Minibinder variants against a gammaproteobacterial thioesterase

The target is a thioesterase superfamily protein from Gammaproteobacteria.

Target sequence: MMSDAAMSWEAVLKVCHEKGDFQPFIEKIPYARLLGIQVVRMGEEILFKLPAKESNIGNPTLPAIHGGVLGGFVEHAAIVHVMMLREHASFPRIIDLSIDYLSAGHFRDTYAECRILRLGRRIANVSVDAWQTSRARPIATARAHMLLE

Starting binder: MTLREEFDEFLKRLEEVARTGIETEEIIEQARRLGEKYPLEEVETMLVVLETAYARQASRVSDPEELERVRRVHEAVEAEARKAIEAKEAAQ

The predicted pose of the binder on its target:
Amino acid sequence: MMSDAAMSWEAVLKVCHEKGDFQPFIEKIPYARLLGIQVVRMGEEILFKLPAKESNIGNPTLPAIHGGVLGGFVEHAAIVHVMMLREHASFPRIIDLSIDYLSAGHFRDTYAECRILRLGRRIANVSVDAWQTSRARPIATARAHMLLE
Amino acid sequence: MTLREEFDEFLKRLEEVARTGIETEEIIEQARRLGEKYPLEEVETMLVVLETAYARQASRVSDPEELERVRRVHEAVEAEARKAIEAKEAAQ
């Protein structure tokens, strides 16, 4: 039986957990799909990639990535990472998101890595670092608190 | 063998080499070959993954001598990836 294009995100997520490939789940999130967010999994590493694309540029003179795009990227990285760790989850709701924009994001690929600070039944606390050229020199850092129920 | 499969095996070996210091010259040479084998975009992804793998391994190590071995081996492997990227960018 062929999968319905209208499959619920819960059904898609279940398949993603079974196969270990979460790109289809990311594609179910309209804004993540619009930005082109990708997941990179190699070894134990889970990273997110925001590919360089012109539609994500806010200041064409530099050029620089729109601050809202970078904010959306780190937010969705946190959400997806939590969903990768939970097989039977409600879709998270952001309670609080704090972002420090440390330097301009240039027209190049941007990466994010999440650190789970707390993952309980009802609340997740996640930190996110985003960088372009050096993991040690983030262009933005964020902290997200999510309601899981 | 795909990049992901080959690099997954490389990362497992790298963790062991970094922990022990044994076969350091061999893992560095393997990194050089991977950097030569794959196109620019894929080597850039490898470097990003190597940096995060270092951070993860280092966070698990409390012995100062082991931590120094981990740092030195990862630094040398990352240098090979950076060298490969520079060479590929110069060729474009």

All structures here are computer models, and the effects on binding are predicted from them rather than measured.

The first mutant is Thr52→Ala, in helix 3 of the binder. The threonine hydrogen-bonds to target Glu45 and also lies against Leu47, Glu113, Trp131 and Arg135. The mutant ranks better than the start. Alanine touches only Glu45 and Leu47 and gives up the hydrogen bond, which suggests that a small side chain fits here more comfortably than a branched one. This mutant becomes the parent, the design on which further mutations are made and judged.

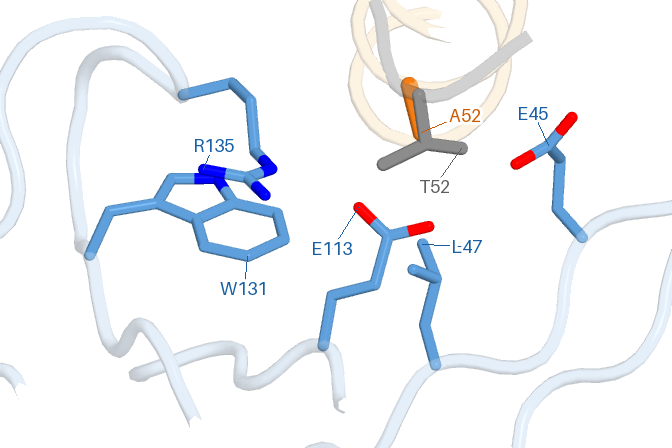
Thr52→Ala, with the old side chain in gray, the new one in orange, and target Glu45, Leu47, Glu113, Trp131 and Arg135 in blue. Here and below, any dashes link polar atoms that lie close in one sampled model; the text follows the consensus of the predictions, so the two can differ.

Thr45→Gly removes a helix 3 side chain that just grazes target Val40 and Met42. Predicted binding is greatly reduced. The mutant cannot be placed reliably on the target, so there are no new contacts to interpret. Glycine may loosen the helix as well as remove a small supporting surface. Thr45 stays.

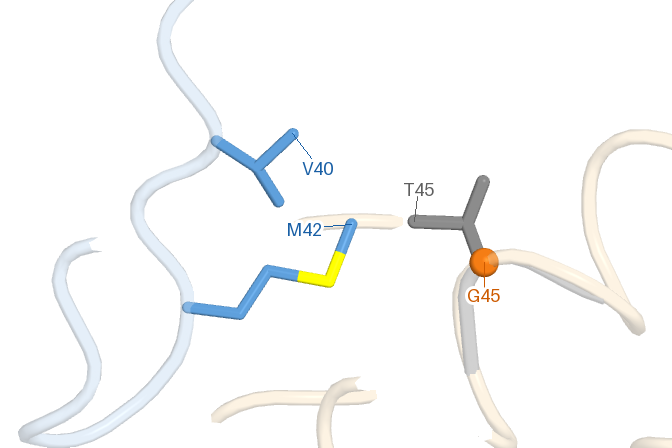
Thr45→Gly laid onto the parent's pose, with target Val40 and Met42.

Ala52→Val returns to the helix 3 position where alanine rests against target Glu45 and Leu47. It ranks worse than the parent. Valine reaches target Leu47, Trp131 and Arg135, and contacts change elsewhere too. Binder Asp8 settles against target Gly43, and binder Thr45 and Met46 against target Met42, while binder Leu11 leaves Met42 and binder Glu41 loses its salt bridge to target Lys49. Valine and threonine both branch next to the backbone, so that shape probably disturbs how the helix sits. Alanine is kept.

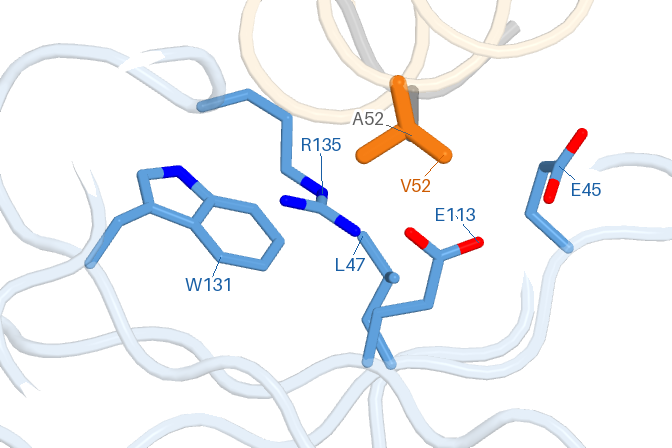
Ala52→Val among target Glu45, Leu47, Glu113, Trp131 and Arg135.

In helix 1, Phe7→Met replaces an aromatic ring that leans on target Met42. Predicted binding improves by a large margin. Met7 touches the same residue, so the contacts alone do not explain the gain; a flexible side chain may adapt to Met42 better than a rigid ring. The parent is now Phe7→Met/Thr52→Ala.

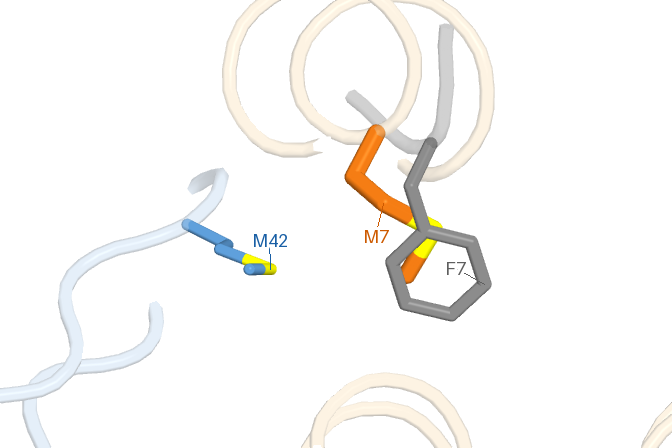
Phe7→Met beside target Met42.

One turn along helix 1, Leu11→Tyr alters another residue in contact with target Met42. This mutant ranks worse. Tyrosine lies instead against target Gly43, Glu44 and Glu45 and hydrogen-bonds to Glu45, while binder Arg56 no longer nestles against target Glu44. The new polar contact seems a poor exchange for nonpolar cover of Met42, and Leu11 is retained.

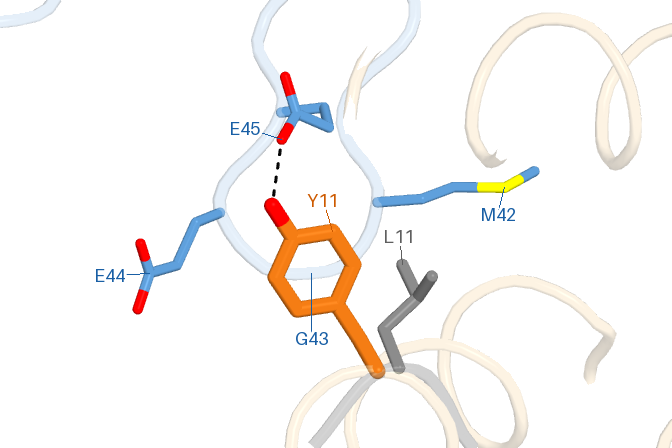
Leu11→Tyr with target Met42, Gly43, Glu44 and Glu45.

Val49→Met lengthens a helix 3 side chain that sits against target Met42 and Glu45. The result ranks far below the parent. The binder shifts to a different pose, with Met49 on target Tyr101 and binder Thr45 no longer against target Val40. The original site likely has room for a compact valine but not for a longer chain. The mutation is dropped.

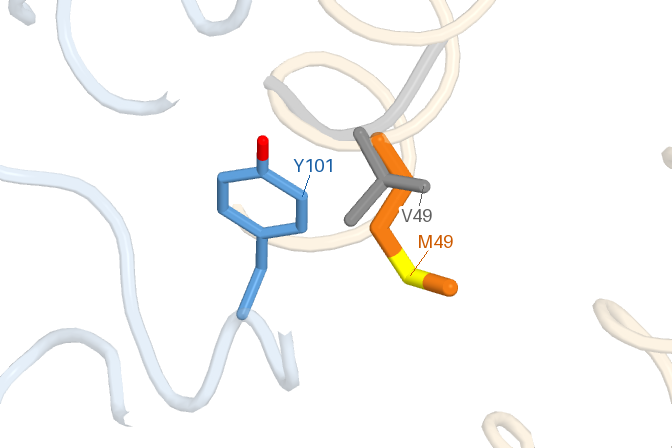
Val49→Met, with the parent laid onto the new pose and target Tyr101 drawn.

Ala55→Gly takes away a helix 3 methyl group that only brushes target Arg135. Predicted binding is essentially unchanged. Glycine makes no consistent contact with the target, so the methyl appears to contribute little. The parent keeps Ala55.

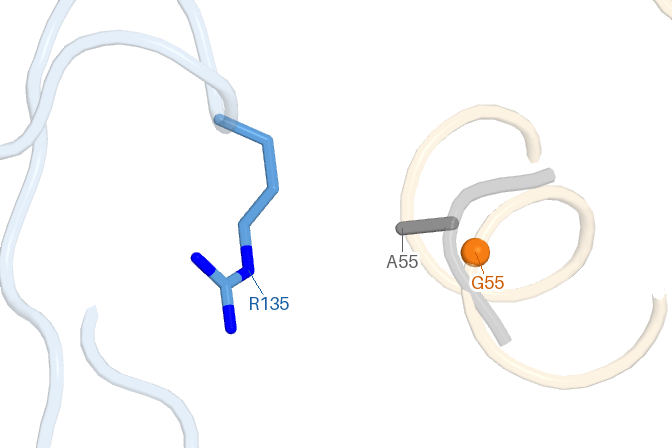
Ala55→Gly near target Arg135.

Arg4→Tyr falls near the start of helix 1. In the parent's model, the arginine hydrogen-bonds to the backbone of target Gly20 and lies near the similarly charged target Arg41. Predicted binding drops sharply. Tyrosine presses against target Arg41 and Met42, with neither the hydrogen bond nor the charge repulsion. A bulky, rigid ring may be hard to accommodate along this strand, though the contacts do not settle the cause. Arg4 stays.

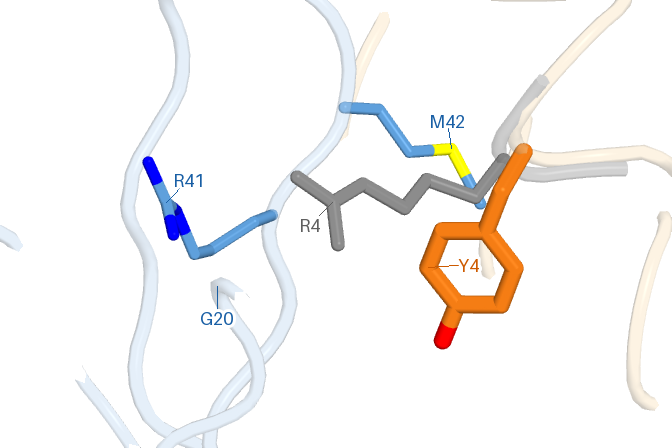
Arg4→Tyr with target Gly20, Arg41 and Met42.

Asp8→Glu adds a methylene to the helix 1 residue that hydrogen-bonds to the backbone of target Gly43. The mutant ranks worse. Glutamate makes the same bond with the same charge, so length is the likely difference: the shorter aspartate may reach this loop with less strain or less loss of freedom. Asp8 is kept.

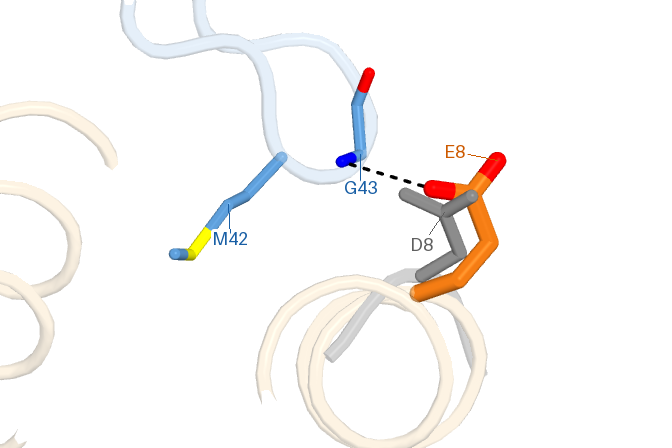
Asp8→Glu beside target Met42 and Gly43.

Glu41→Asp shortens a helix 3 residue that forms a salt bridge with target Lys49. It ranks about level with the parent. Aspartate only just reaches the lysine, which suggests that the full salt bridge adds little, as is common for charge pairs exposed to water. The parent is unchanged.

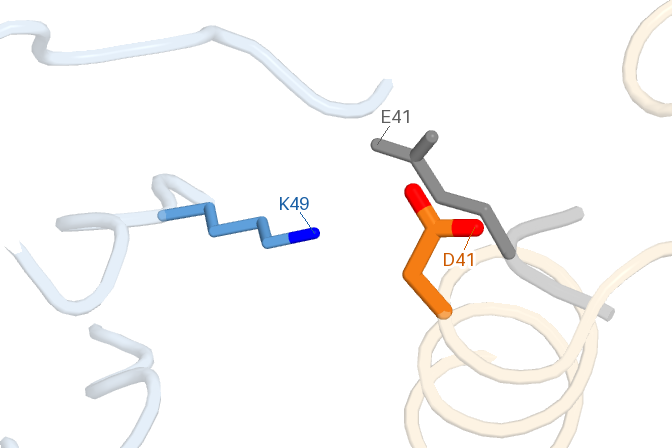
Binder Glu41→Asp near target Lys49.

Val48→Ala trims a helix 3 side chain that rests on target Tyr111. Predicted binding is improved. Alanine still touches Tyr111, and binder Glu44 gains a salt bridge to target Arg108. Binder Glu41 and Glu44 also come near the negatively charged target Asp109, and binder Ala52 loses contact with target Leu47. The smaller side chain may let the helix settle toward the loop bearing Arg108, and alanine's preference for helices may help too. The mutation is carried forward, making the parent Phe7→Met/Val48→Ala/Thr52→Ala.

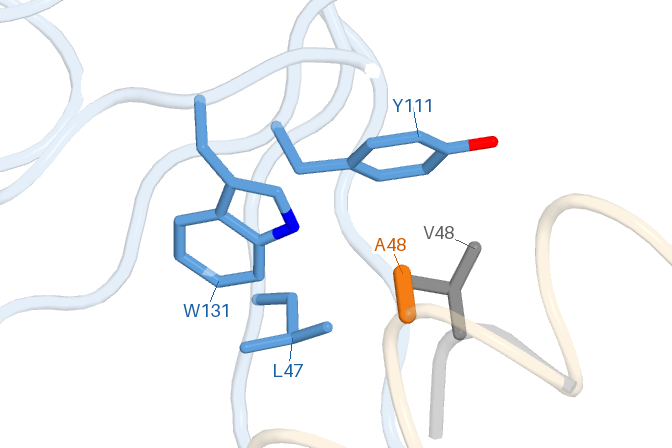
Val48→Ala with target Leu47, Tyr111 and Trp131.

Arg4→Glu reverses a charge in helix 1, where this parent's arginine hydrogen-bonds to the backbone of target Arg41. The ranking hardly moves. Glutamate lacks that bond and lies against target Met42. Neither the positive charge nor the hydrogen bond seems essential, which points to ring shape as the trouble with tyrosine, although that mutant had a different parent. Arg4 remains.

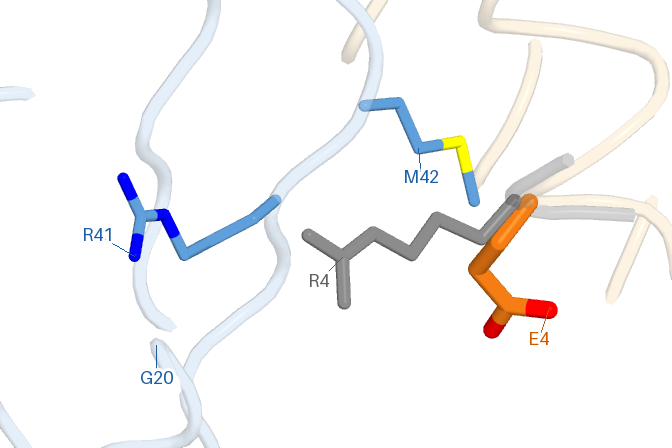
Arg4→Glu with target Gly20, Arg41 and Met42.

Glu44→Gln neutralizes the binder's helix 3 residue that pairs with target Arg108 and sits near target Asp109. Predicted binding stays about the same. Glutamine makes only a glancing contact with target Tyr111. Losing an attraction and a repulsion together may cancel out, or both may be weak. The mutation is not carried forward.

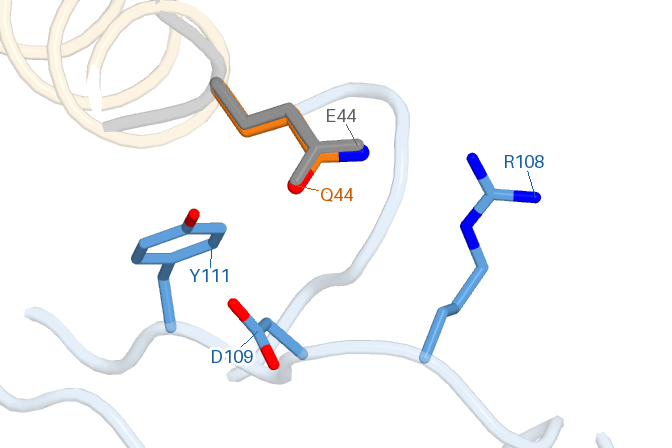
Binder Glu44→Gln with target Arg108, Asp109 and Tyr111.

In helix 4, Glu89→Ile puts a nonpolar side chain where glutamate skims target Arg108. Mutant and parent rank about equally. Isoleucine has no lasting contact with the target, and the salt bridge from binder Glu44 to Arg108 disappears, another hint that this pair is dispensable. Glu89 stays.

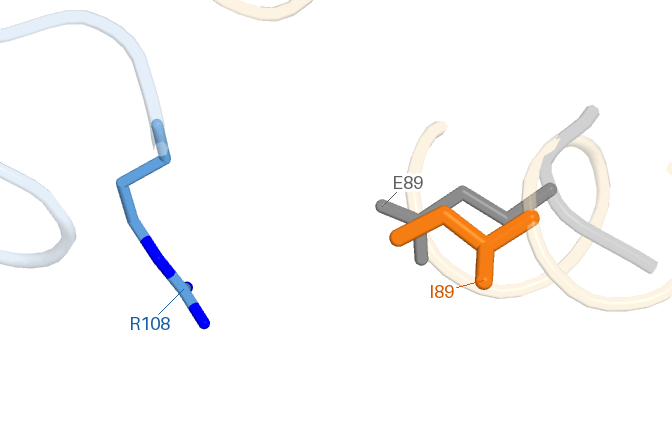
Glu89→Ile near target Arg108.

Leu3→Phe enlarges a helix 1 residue that touches target Met42. There is no appreciable change in predicted binding. Phenylalanine also touches Met42, so this spot near the end of the helix probably has room for either nonpolar side chain. The parent keeps Leu3.

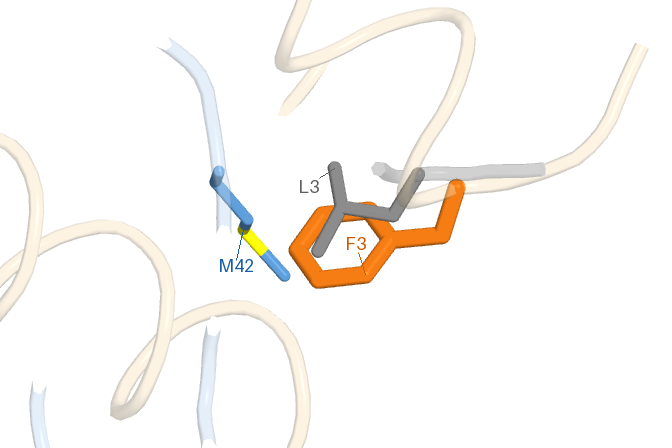
Leu3→Phe beside target Met42.

The best design of the series is Phe7→Met/Val48→Ala/Thr52→Ala. It ranks far better than the start, and its interface is predicted with confidence.

Final binder: MTLREEMDEFLKRLEEVARTGIETEEIIEQARRLGEKYPLEEVETMLAVLEAAYARQASRVSDPEELERVRRVHEAVEAEARKAIEAKEAAQ

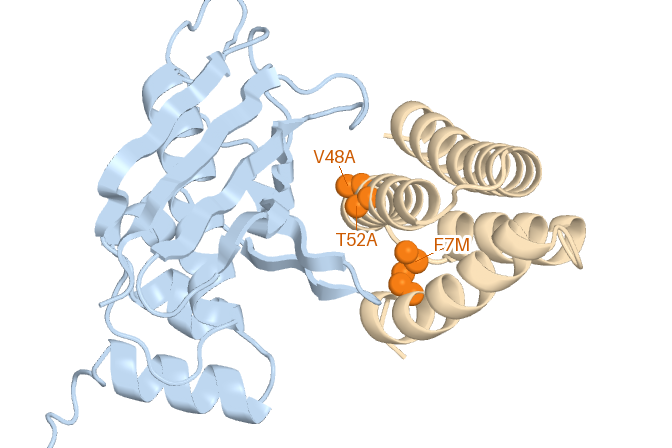
The whole final complex, with the target in pale blue, the binder in pale orange, and the side chains of Phe7→Met/Val48→Ala/Thr52→Ala as orange spheres.

The predictions favor a binder that surrounds target Met42 with nonpolar side chains from helices 1 and 3, here Leu3, Met7, Leu11 and Val49. Methionine is strongly preferred to phenylalanine at position 7, leucine is preferred to tyrosine at 11, and compact valine is strongly preferred to methionine at 49. Beside this cluster, binder Asp8 suits the backbone of target Gly43 better than the longer glutamate does.

Where helix 3 crosses the target's strands, the predictions favor alanine at binder positions 48 and 52, facing target Tyr111 and Glu45, while position 45, over target Val40, does much better with threonine than with glycine. The salt bridges to target Lys49 and Arg108 appear to matter little, and binder positions 3, 55 and 89 tolerate the changes tried. Binder Arg56 pairs with target Glu44 and Glu45, and binder Arg60 with target Glu44, but no mutant tests their importance.

The changes to avoid, by these predictions, are branched side chains at binder positions 48 and 52, aromatic rings at 4, 7 and 11, extra length at 8 and 49, and glycine at 45. On this surface, a close fit of modest side chains appears to count for more than added contacts.